# Side-chain swaps in a nanobody against a bacterial nucleotidyltransferase domain

The target is a bacterial nucleotidyltransferase domain-containing protein.

Target sequence: MAADLKTISETIKNYANDVRHVMPVDKVILFGSYAKGTATEQSDIDICFFLQSFLGKRRVDILYELLELTHKYKGVYFEPTVFPTEEIERGNPFVQEILRTGIEL

Starting nanobody (VHH): QVKLEESGGGSVQTGGSLRLTCAASGRTSSILIMGWFRQAPGKEREFVSGINIVLEITGYADSVKGRFTISRDNAKNTVDLQMNSLKPEDTAIYYCAAGDEGGNFRLEERFSYWGQGTQVTVSS

Predicted structure:
């Protein structure tokens, strides 16, 4: 099923807002094929959350919660990832590529 | 190649408004991001506002959020910056920029094409 780009953009913003309401989000970055303009109907929506705190939870538990929030969005395939905000200042190559190529929401 | 031409700069008093327009010509179909940067005397050029052309996602520097609005007219190949509630601190040369690599439009290095700039002066 194809949706126009305006609908996909609204869906991305809505998902990001859902997460902001339940977690201490500092920054949200859309990356991957949607950010680069190369996405197809089969492409996952790659989105990265930077949290001020994991509030004592493990990263995998946070990821599970992020995935649970995607279930109400039919016809799209979110692929969320998450890091603590301090990771922005570290030399993690994956994070630096996300920051270099992504679109902040 | 892509050419960018800014217009709409000028002088206004504090609290005033200006609308900047950037007209893109040439191979504009390759453009994925556009944005506005500014440079005040003696300072480094800084990000003001940007837009992803495909998804129409916009972003703003904190210092202008709520006062400036970026918009695009695809039919005219233009990007506008509406600047309201102007302050003397907004005085700068404003540059339009475009990039054919997508991604982070807050970073100058993502932009391959630049206009010559237009002066905005805000008096007290």
């Amino acid at each position: 099923m194809a949706a126009d780009l305006k609908t996909i953009s609204e869906t991305i913003k809505n998902y990001a807002n859902d997460v902001r309401h339940v977690m201490p989000v500092d920054k949200v970055i859309l990356f991957g094929s949607y950010a680069k303009g190369t996405a197809t109907e089969q492409s996952d929506i790659d989105i990265c959350f930077f949290l001020q705190s994991f509030l004592g939870k493990r990263r995998v538990d946070i990821l599970y919660e992020l995935l649970e929030l995607t279930h109400k969005y039919k016809g799209v395939y979110f692929e969320p990832t998450v890091f603590p905000t301090e990771e922005i200042e570290r030399g993690n190559p994956f994070v630096q590529e996300i920051l270099r190529t992504g679109i902040e929401l | 190649q892509v050419k960018l031409e800014e217009s709409g700069g000028g002088s206004v008093q504090t609290g005033g408004s200006l609308r900047l327009t950037c007209a893109a010509s040439g191979r504009t179909s390759s453009i994925l991001i556009m944005g506005w940067f500014r440079q005040a005397p003696g300072k480094e050029r800084e990000f003001v506002s940007g837009i992803n052309i495909v998804l129409e996602i916009t972003g703003y520097a904190d210092s202008v959020k709520g006062r400036f609005t970026i918009s695009r007219d695809n039919a005219k190949n233009t990007v506008d910056l509406q600047m309201n509630s102007l302050k003397p601190e907004d005085t700068a040369i404003y540059y339009c920029a475009a990039g054919d690599e997508g991604g982070n439009f807050r970073l100058e290095e993502r932009f391959s094409y630049w206009g010559q700039g237009t002066q905005v002066t805000v008096s007290s």

Every structure here is a computer model, and every effect on binding is predicted from such models rather than measured.

## G to V at 102, N to L at 104

The first candidate makes two CDR3 swaps, G to V at position 102 and N to L at position 104, numbering sequentially along each chain. The starting design, our first incumbent, has no reliable pose, so neither residue has assignable contacts.

The candidate ranks worse. It also lacks a dependable pose, leaving the cause open.

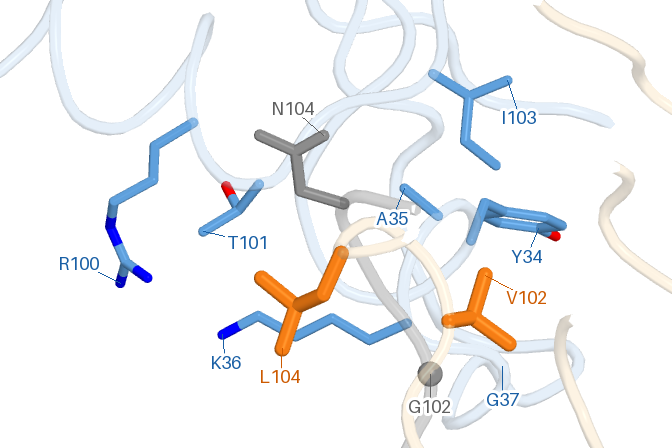
Binder swaps G to V at 102 and N to L at 104, old binder overlaid on the new pose, with old side chains gray, new ones orange, and target residues including A35, K36 and T101 blue. Dashes in these pictures mark polar contacts in a single prediction; some don't hold up in repeat predictions, and the text doesn't count them.

## L to P at 55, G to E at 102

Next come L to P at position 55 in CDR2 and G to E at position 102, both without known partners.

A weaker binder is expected. Proline restricts the backbone and glutamate adds charge, but with no settled pose, neither can be blamed.

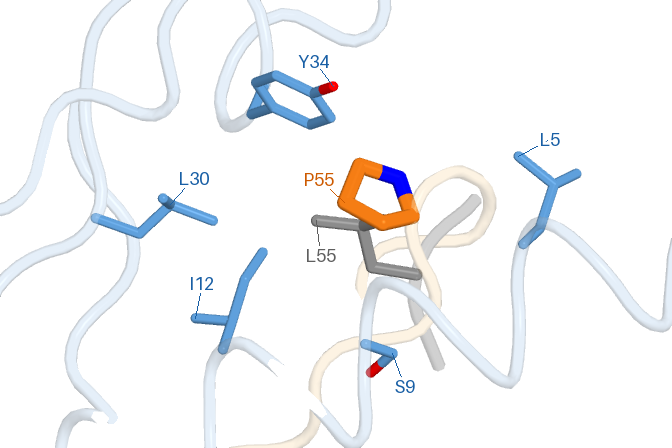
L to P at binder position 55, with target L5, S9, I12 and Y34.

## N to V at 52, N to S at 104

Two asparagines with undefined contacts are replaced: N to V at position 52 in CDR2 and N to S at position 104.

This pair ranks worse than the incumbent. Its placement remains uncertain, so contacts offer no explanation.

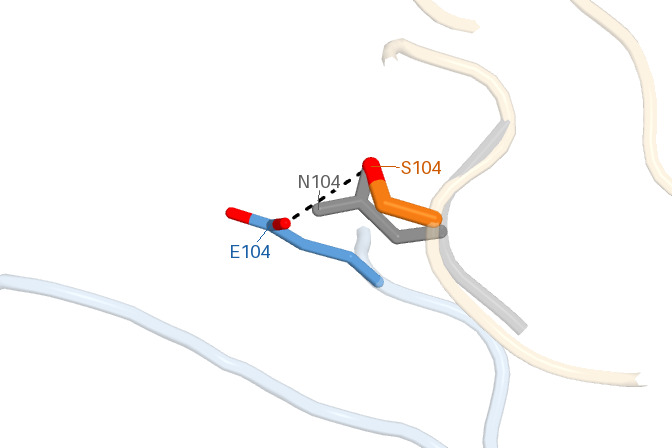
N to S at binder position 104, with target E104 and the old binder overlaid on the new pose.

## L to A at 32, R to N at 110

This candidate combines L to A at position 32 in CDR1 with R to N at position 110 in CDR3. What either original residue touches is unknown.

The ranking is essentially unchanged, and the incumbent stays. Trimming a hydrophobic side chain and removing a positive charge yield no clear pose.

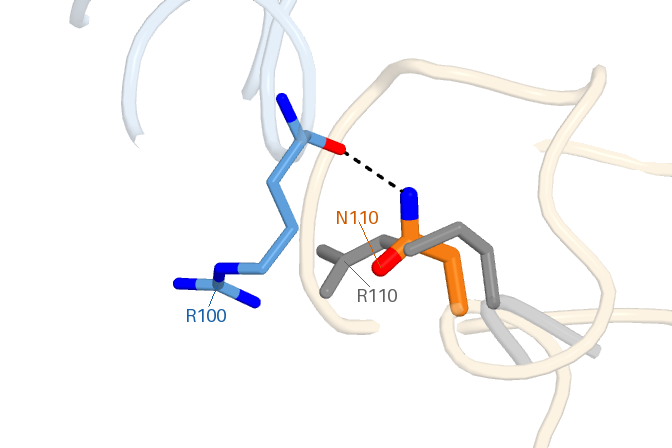
R to N at binder position 110, with target R100.

## G to H at 103, R to K at 106

Within the still unplaced CDR3, G to H at position 103 adds a ring, while R to K at position 106 preserves the charge.

The candidate is expected to bind more weakly. No trustworthy pose emerges to show why.

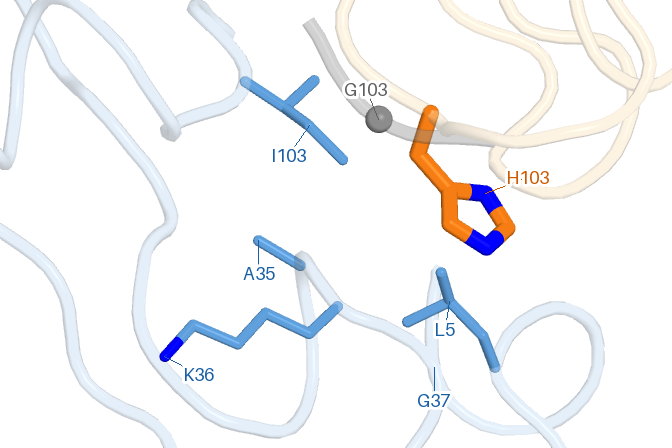
G to H at binder position 103, with target A35, K36 and I103, and the old binder overlaid on the new pose.

## I to F at 57, L to D at 107

Two aliphatic residues without established contacts change: I to F at position 57 in CDR2 and L to D at position 107 in CDR3.

The result ranks worse. Its pose is unresolved, so the effects of the ring and the acid cannot be traced.

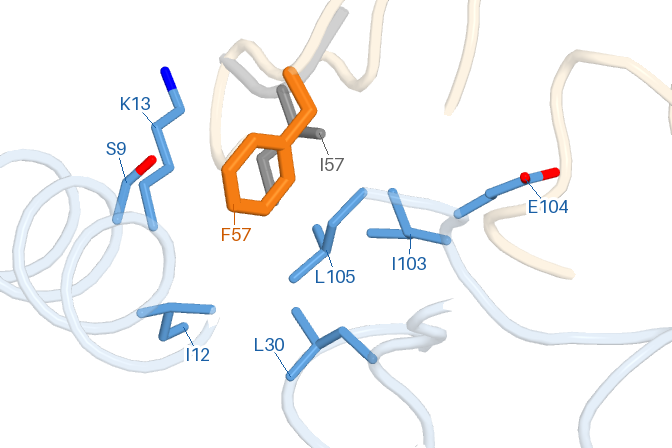
I to F at binder position 57, with target I12, I103 and L105.

## N to F at 104, R to A at 106

N to F at position 104 and R to A at position 106 remove two polar side chains whose partners are undetermined.

The prediction is for a weaker binder. This more hydrophobic CDR3 finds no convincing fit, and the starting design remains the incumbent.

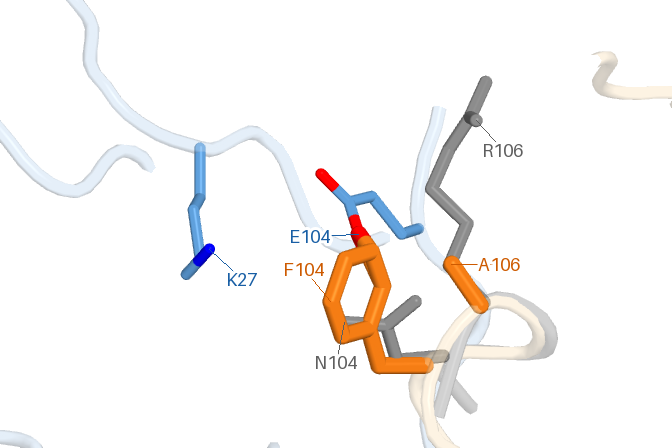
Binder swaps N to F at 104 and R to A at 106, with target K27 and E104, and the old binder overlaid on the new pose.

## N to A at 52, L to M at 55

Both swaps fall in CDR2, where the incumbent has no defined contacts: N to A at position 52 and L to M at position 55.

The candidate ranks far better and becomes the incumbent, carrying both swaps forward. A credible pose appears, with binder A52 resting against target strand residue I103. Binder M55 nestles against the target's helical residues I8, S9 and Y34, and its backbone hydrogen-bonds to S9.

Small, nonpolar alanine probably lets the loop approach a hydrophobic surface, while flexible methionine adapts to the space between helices. The credit belongs to the pair, since neither swap is tested alone.

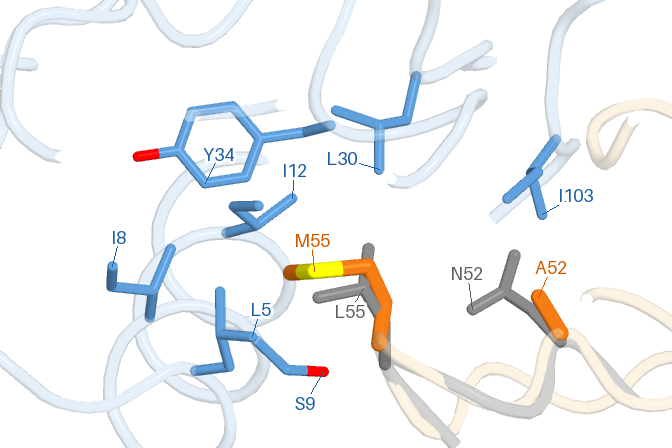
Binder swaps N to A at 52 and L to M at 55, with target I8, S9, Y34 and I103.

## G to A at 103, L to F at 107

The next swaps are G to A at position 103 and L to F at position 107. In the incumbent, G103 shares a backbone-to-backbone hydrogen bond with target A35, and L107 leans on target R100.

The modelled interface deteriorates sharply, and the pose becomes unreliable. The bond to A35 may need a close approach that only glycine allows, or phenylalanine may fit poorly beside R100.

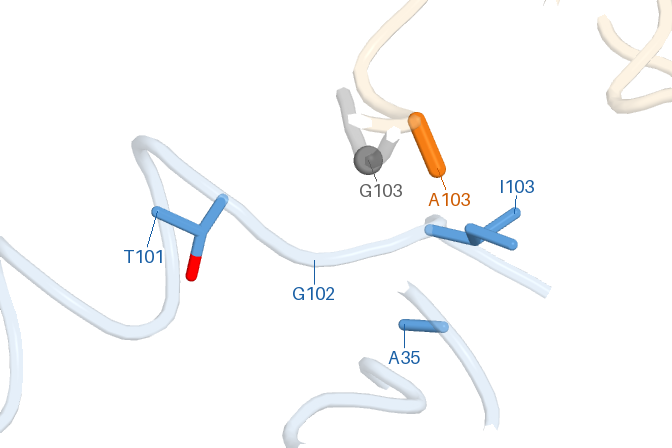
G to A at binder position 103, with target A35, T101, G102 and I103.

## L to F at 32, G to M at 103

Here L to F at position 32 accompanies G to M at position 103. Binder L32 only grazes target K36, while G103 makes the backbone bond to target A35.

A much weaker binder is expected, with no dependable pose. Every replacement of binder G103 has come in a losing candidate, suggesting little room for a side chain, although a second swap is always present.

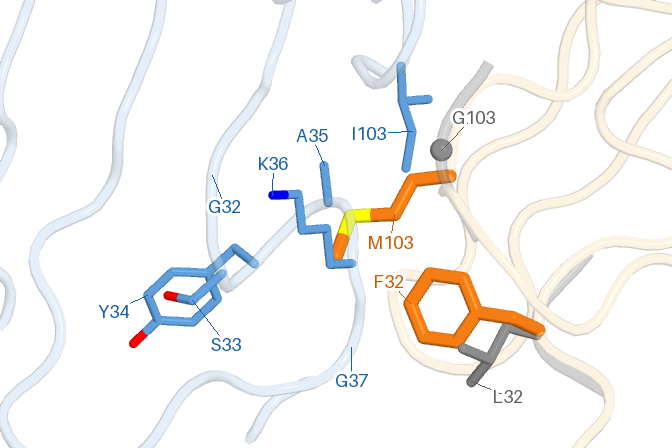
Binder swaps L to F at 32 and G to M at 103, overlaid on the incumbent's pose, with target A35, K36 and G37.

## N to S at 104, R to N at 110

This candidate pairs N to S at position 104 with R to N at position 110. Binder N104 hydrogen-bonds to the backbone of target L99, contacts target T101, and shares a backbone bond with target G102. Binder R110 also lies against T101, near the like charge of target R100.

It ranks far worse and can no longer be placed reliably. Serine may be too short to reproduce asparagine's hydrogen bonding, and any relief of charge repulsion apparently fails to compensate.

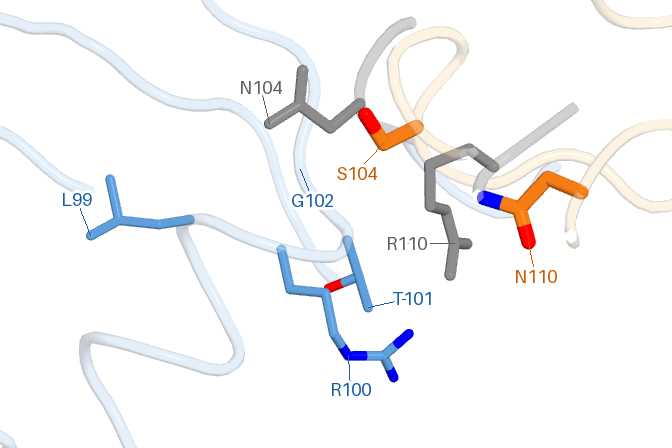
Binder swaps N to S at 104 and R to N at 110, with target L99, R100, T101 and G102.

## E to D at 56, G to H at 102

E to D at position 56 in CDR2 and G to H at position 102 alter two marginal contacts. Binder E56 brushes target K13, and binder G102 just reaches target A35.

The modelled interface deteriorates. D56 lightly contacts target K6 and K13, and H102 settles against target K36 and T101. However, binder G103 loses its bond to A35, and L107 leaves target R100. Histidine plausibly gains its contacts by displacing the rest of the loop, which shows why a swap's neighbours need checking too.

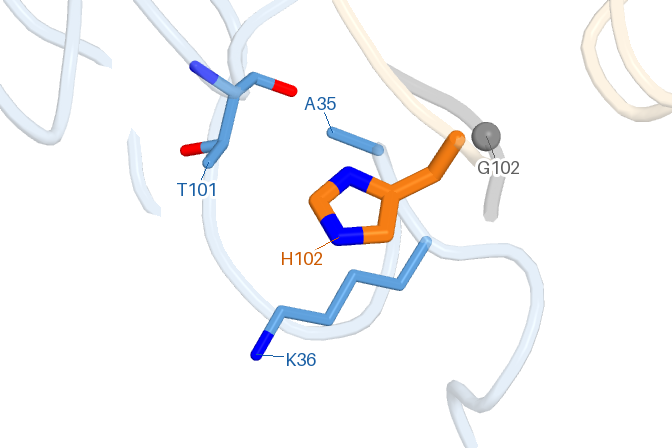
G to H at binder position 102, with target A35, K36 and T101.

## L to Y at 32, M to I at 55

Now L to Y at position 32 joins M to I at position 55. Binder L32 skims target K36, while M55 sits against target I8, S9 and Y34, with a backbone bond to S9.

This candidate is expected to be a far weaker binder. Yet I55 keeps the same partners and hydrogen bond, and Y32 meets target G37. Elsewhere, binder R110 loses its packing against target T101. These changes hardly explain so large a drop, though branched isoleucine may fit less well or tyrosine may shift the binder.

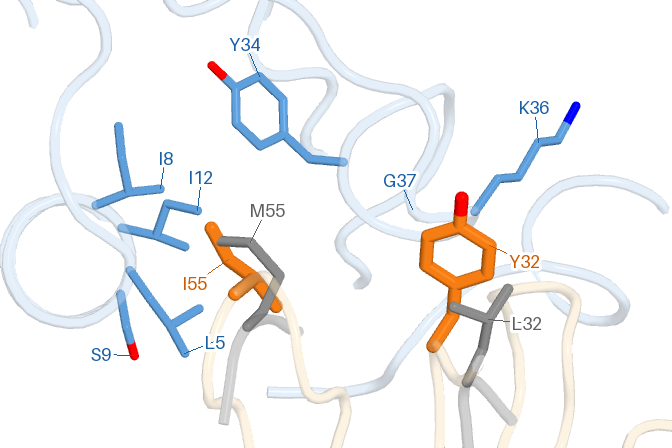
Binder swaps L to Y at 32 and M to I at 55, with target I8, S9, Y34 and G37.

## L to N at 32, V to A at 54

The swaps are L to N at position 32 and V to A at position 54 in CDR2. Binder L32 has a glancing contact with target K36, and V54 packs against target L5.

The modelled interface improves, and both swaps pass into the new incumbent. N32 still only brushes K36, while A54 retains a faint contact with L5, so added contacts do not explain the gain. Perhaps polar asparagine suits an edge position beside lysine, or alanine lets CDR2 sit more comfortably. The two contributions cannot be separated.

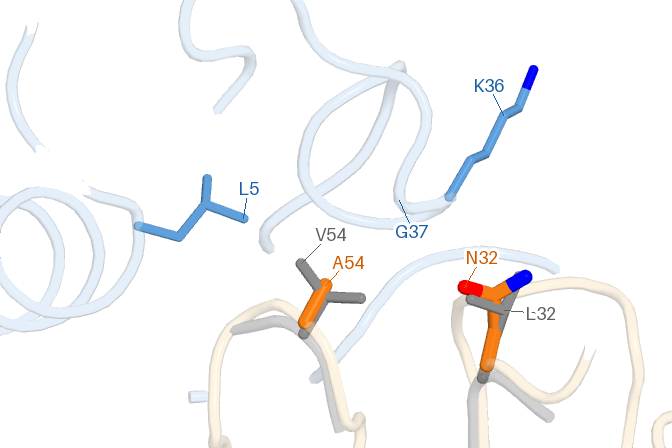
Binder swaps L to N at 32 and V to A at 54, with target L5, K36 and G37.

## N to L at 104, F to Q at 105

In CDR3, N to L at position 104 comes with F to Q at position 105. The incumbent's N104 hydrogen-bonds to the target backbone at L99, T101 and G102 and packs against T101. Its F105 rests on target I103.

The candidate ranks far worse, without a clear pose. Leucine's side chain cannot hydrogen-bond, and glutamine offers a polar amide to a hydrophobic partner, so either mismatch could be responsible.

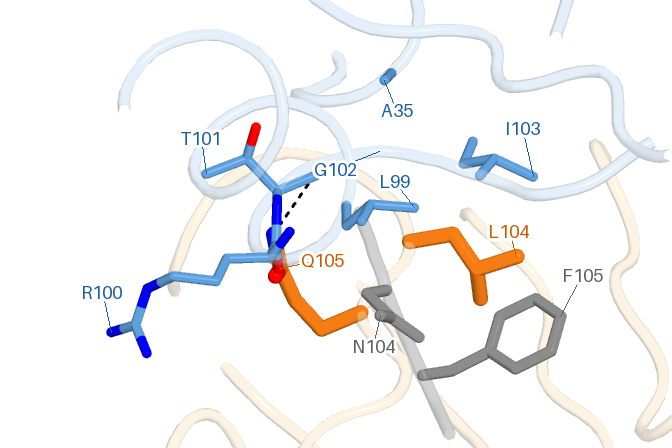
Binder swaps N to L at 104 and F to Q at 105, with target L99, T101, G102 and I103.

## I to T at 57, G to F at 102

This candidate carries I to T at position 57 and G to F at position 102. Binder I57 lies across target strand residues I103 and L105, while binder G102 lightly touches target A35, K36 and T101.

Much weaker binding is predicted, and the placement becomes uncertain. Threonine probably covers the hydrophobic strand less well, and phenylalanine may crowd the CDR3 loop.

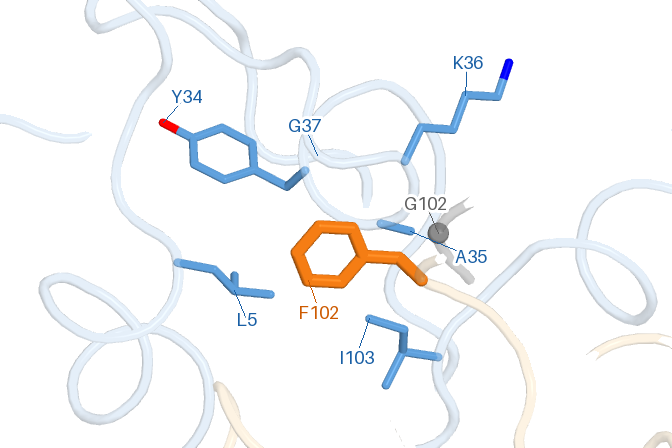
G to F at binder position 102, with target Y34, A35, K36 and G37.

## M to I at 55, L to W at 107

M to I at position 55 is combined with L to W at position 107. Binder M55 contacts target I8, S9 and Y34, and L107 lies against target R100.

The modelled interface deteriorates greatly, leaving no reliable pose. Both isoleucine at 55 and an aromatic residue at 107 appear in earlier large losses, so either may be a poor shape for its site.

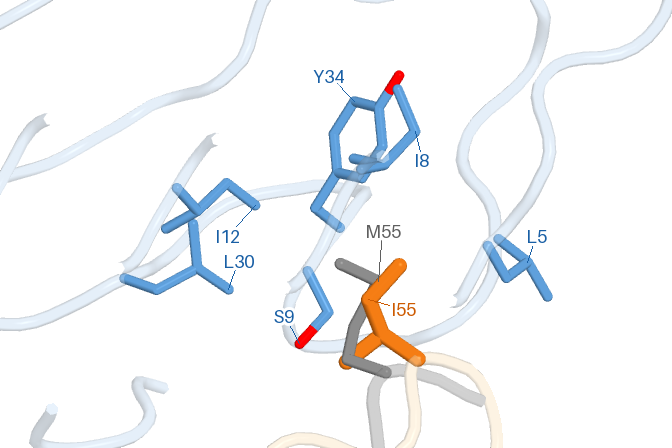
M to I at binder position 55, with target I8, S9, I12 and Y34.

## The resulting design and what the target wants

The best design overall carries L to N at position 32, N to A at position 52, V to A at position 54 and L to M at position 55. It ranks far better than the start, and its interface is predicted with moderate confidence.

Final sequence: QVKLEESGGGSVQTGGSLRLTCAASGRTSSINIMGWFRQAPGKEREFVSGIAIAMEITGYADSVKGRFTISRDNAKNTVDLQMNSLKPEDTAIYYCAAGDEGGNFRLEERFSYWGQGTQVTVSS

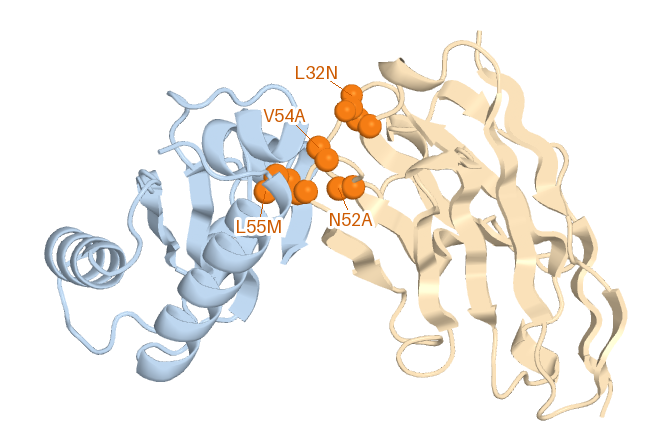
The whole final complex, with the target pale blue, the binder pale orange, and side chains that differ from the start as orange spheres.

In CDR2, the predictions favor nonpolar side chains of particular shapes. These are a small alanine at 52 against target I103, a flexible methionine at 55 against target I8, S9 and Y34, and isoleucine at 57 across target I103 and L105. At the rim, they favor polar N32 together with small A54.

In CDR3, they favor glycines at 102 and 103, the latter bonding to the backbone of target A35, and asparagine at 104 for hydrogen bonds to the target backbone at L99, T101 and G102. Aromatic F105 covers target I103, aliphatic L107 meets target R100, and R110 rests on target T101 despite the nearby positive charge.

The predictions argue against adding side chains at binder positions 102 and 103, replacing N104, or using proline or isoleucine at 55. They also disfavor aromatic rings at 32 or 107 and polar residues at 57 or 105. Each warning rests on paired swaps, so the cost of any single change remains an inference.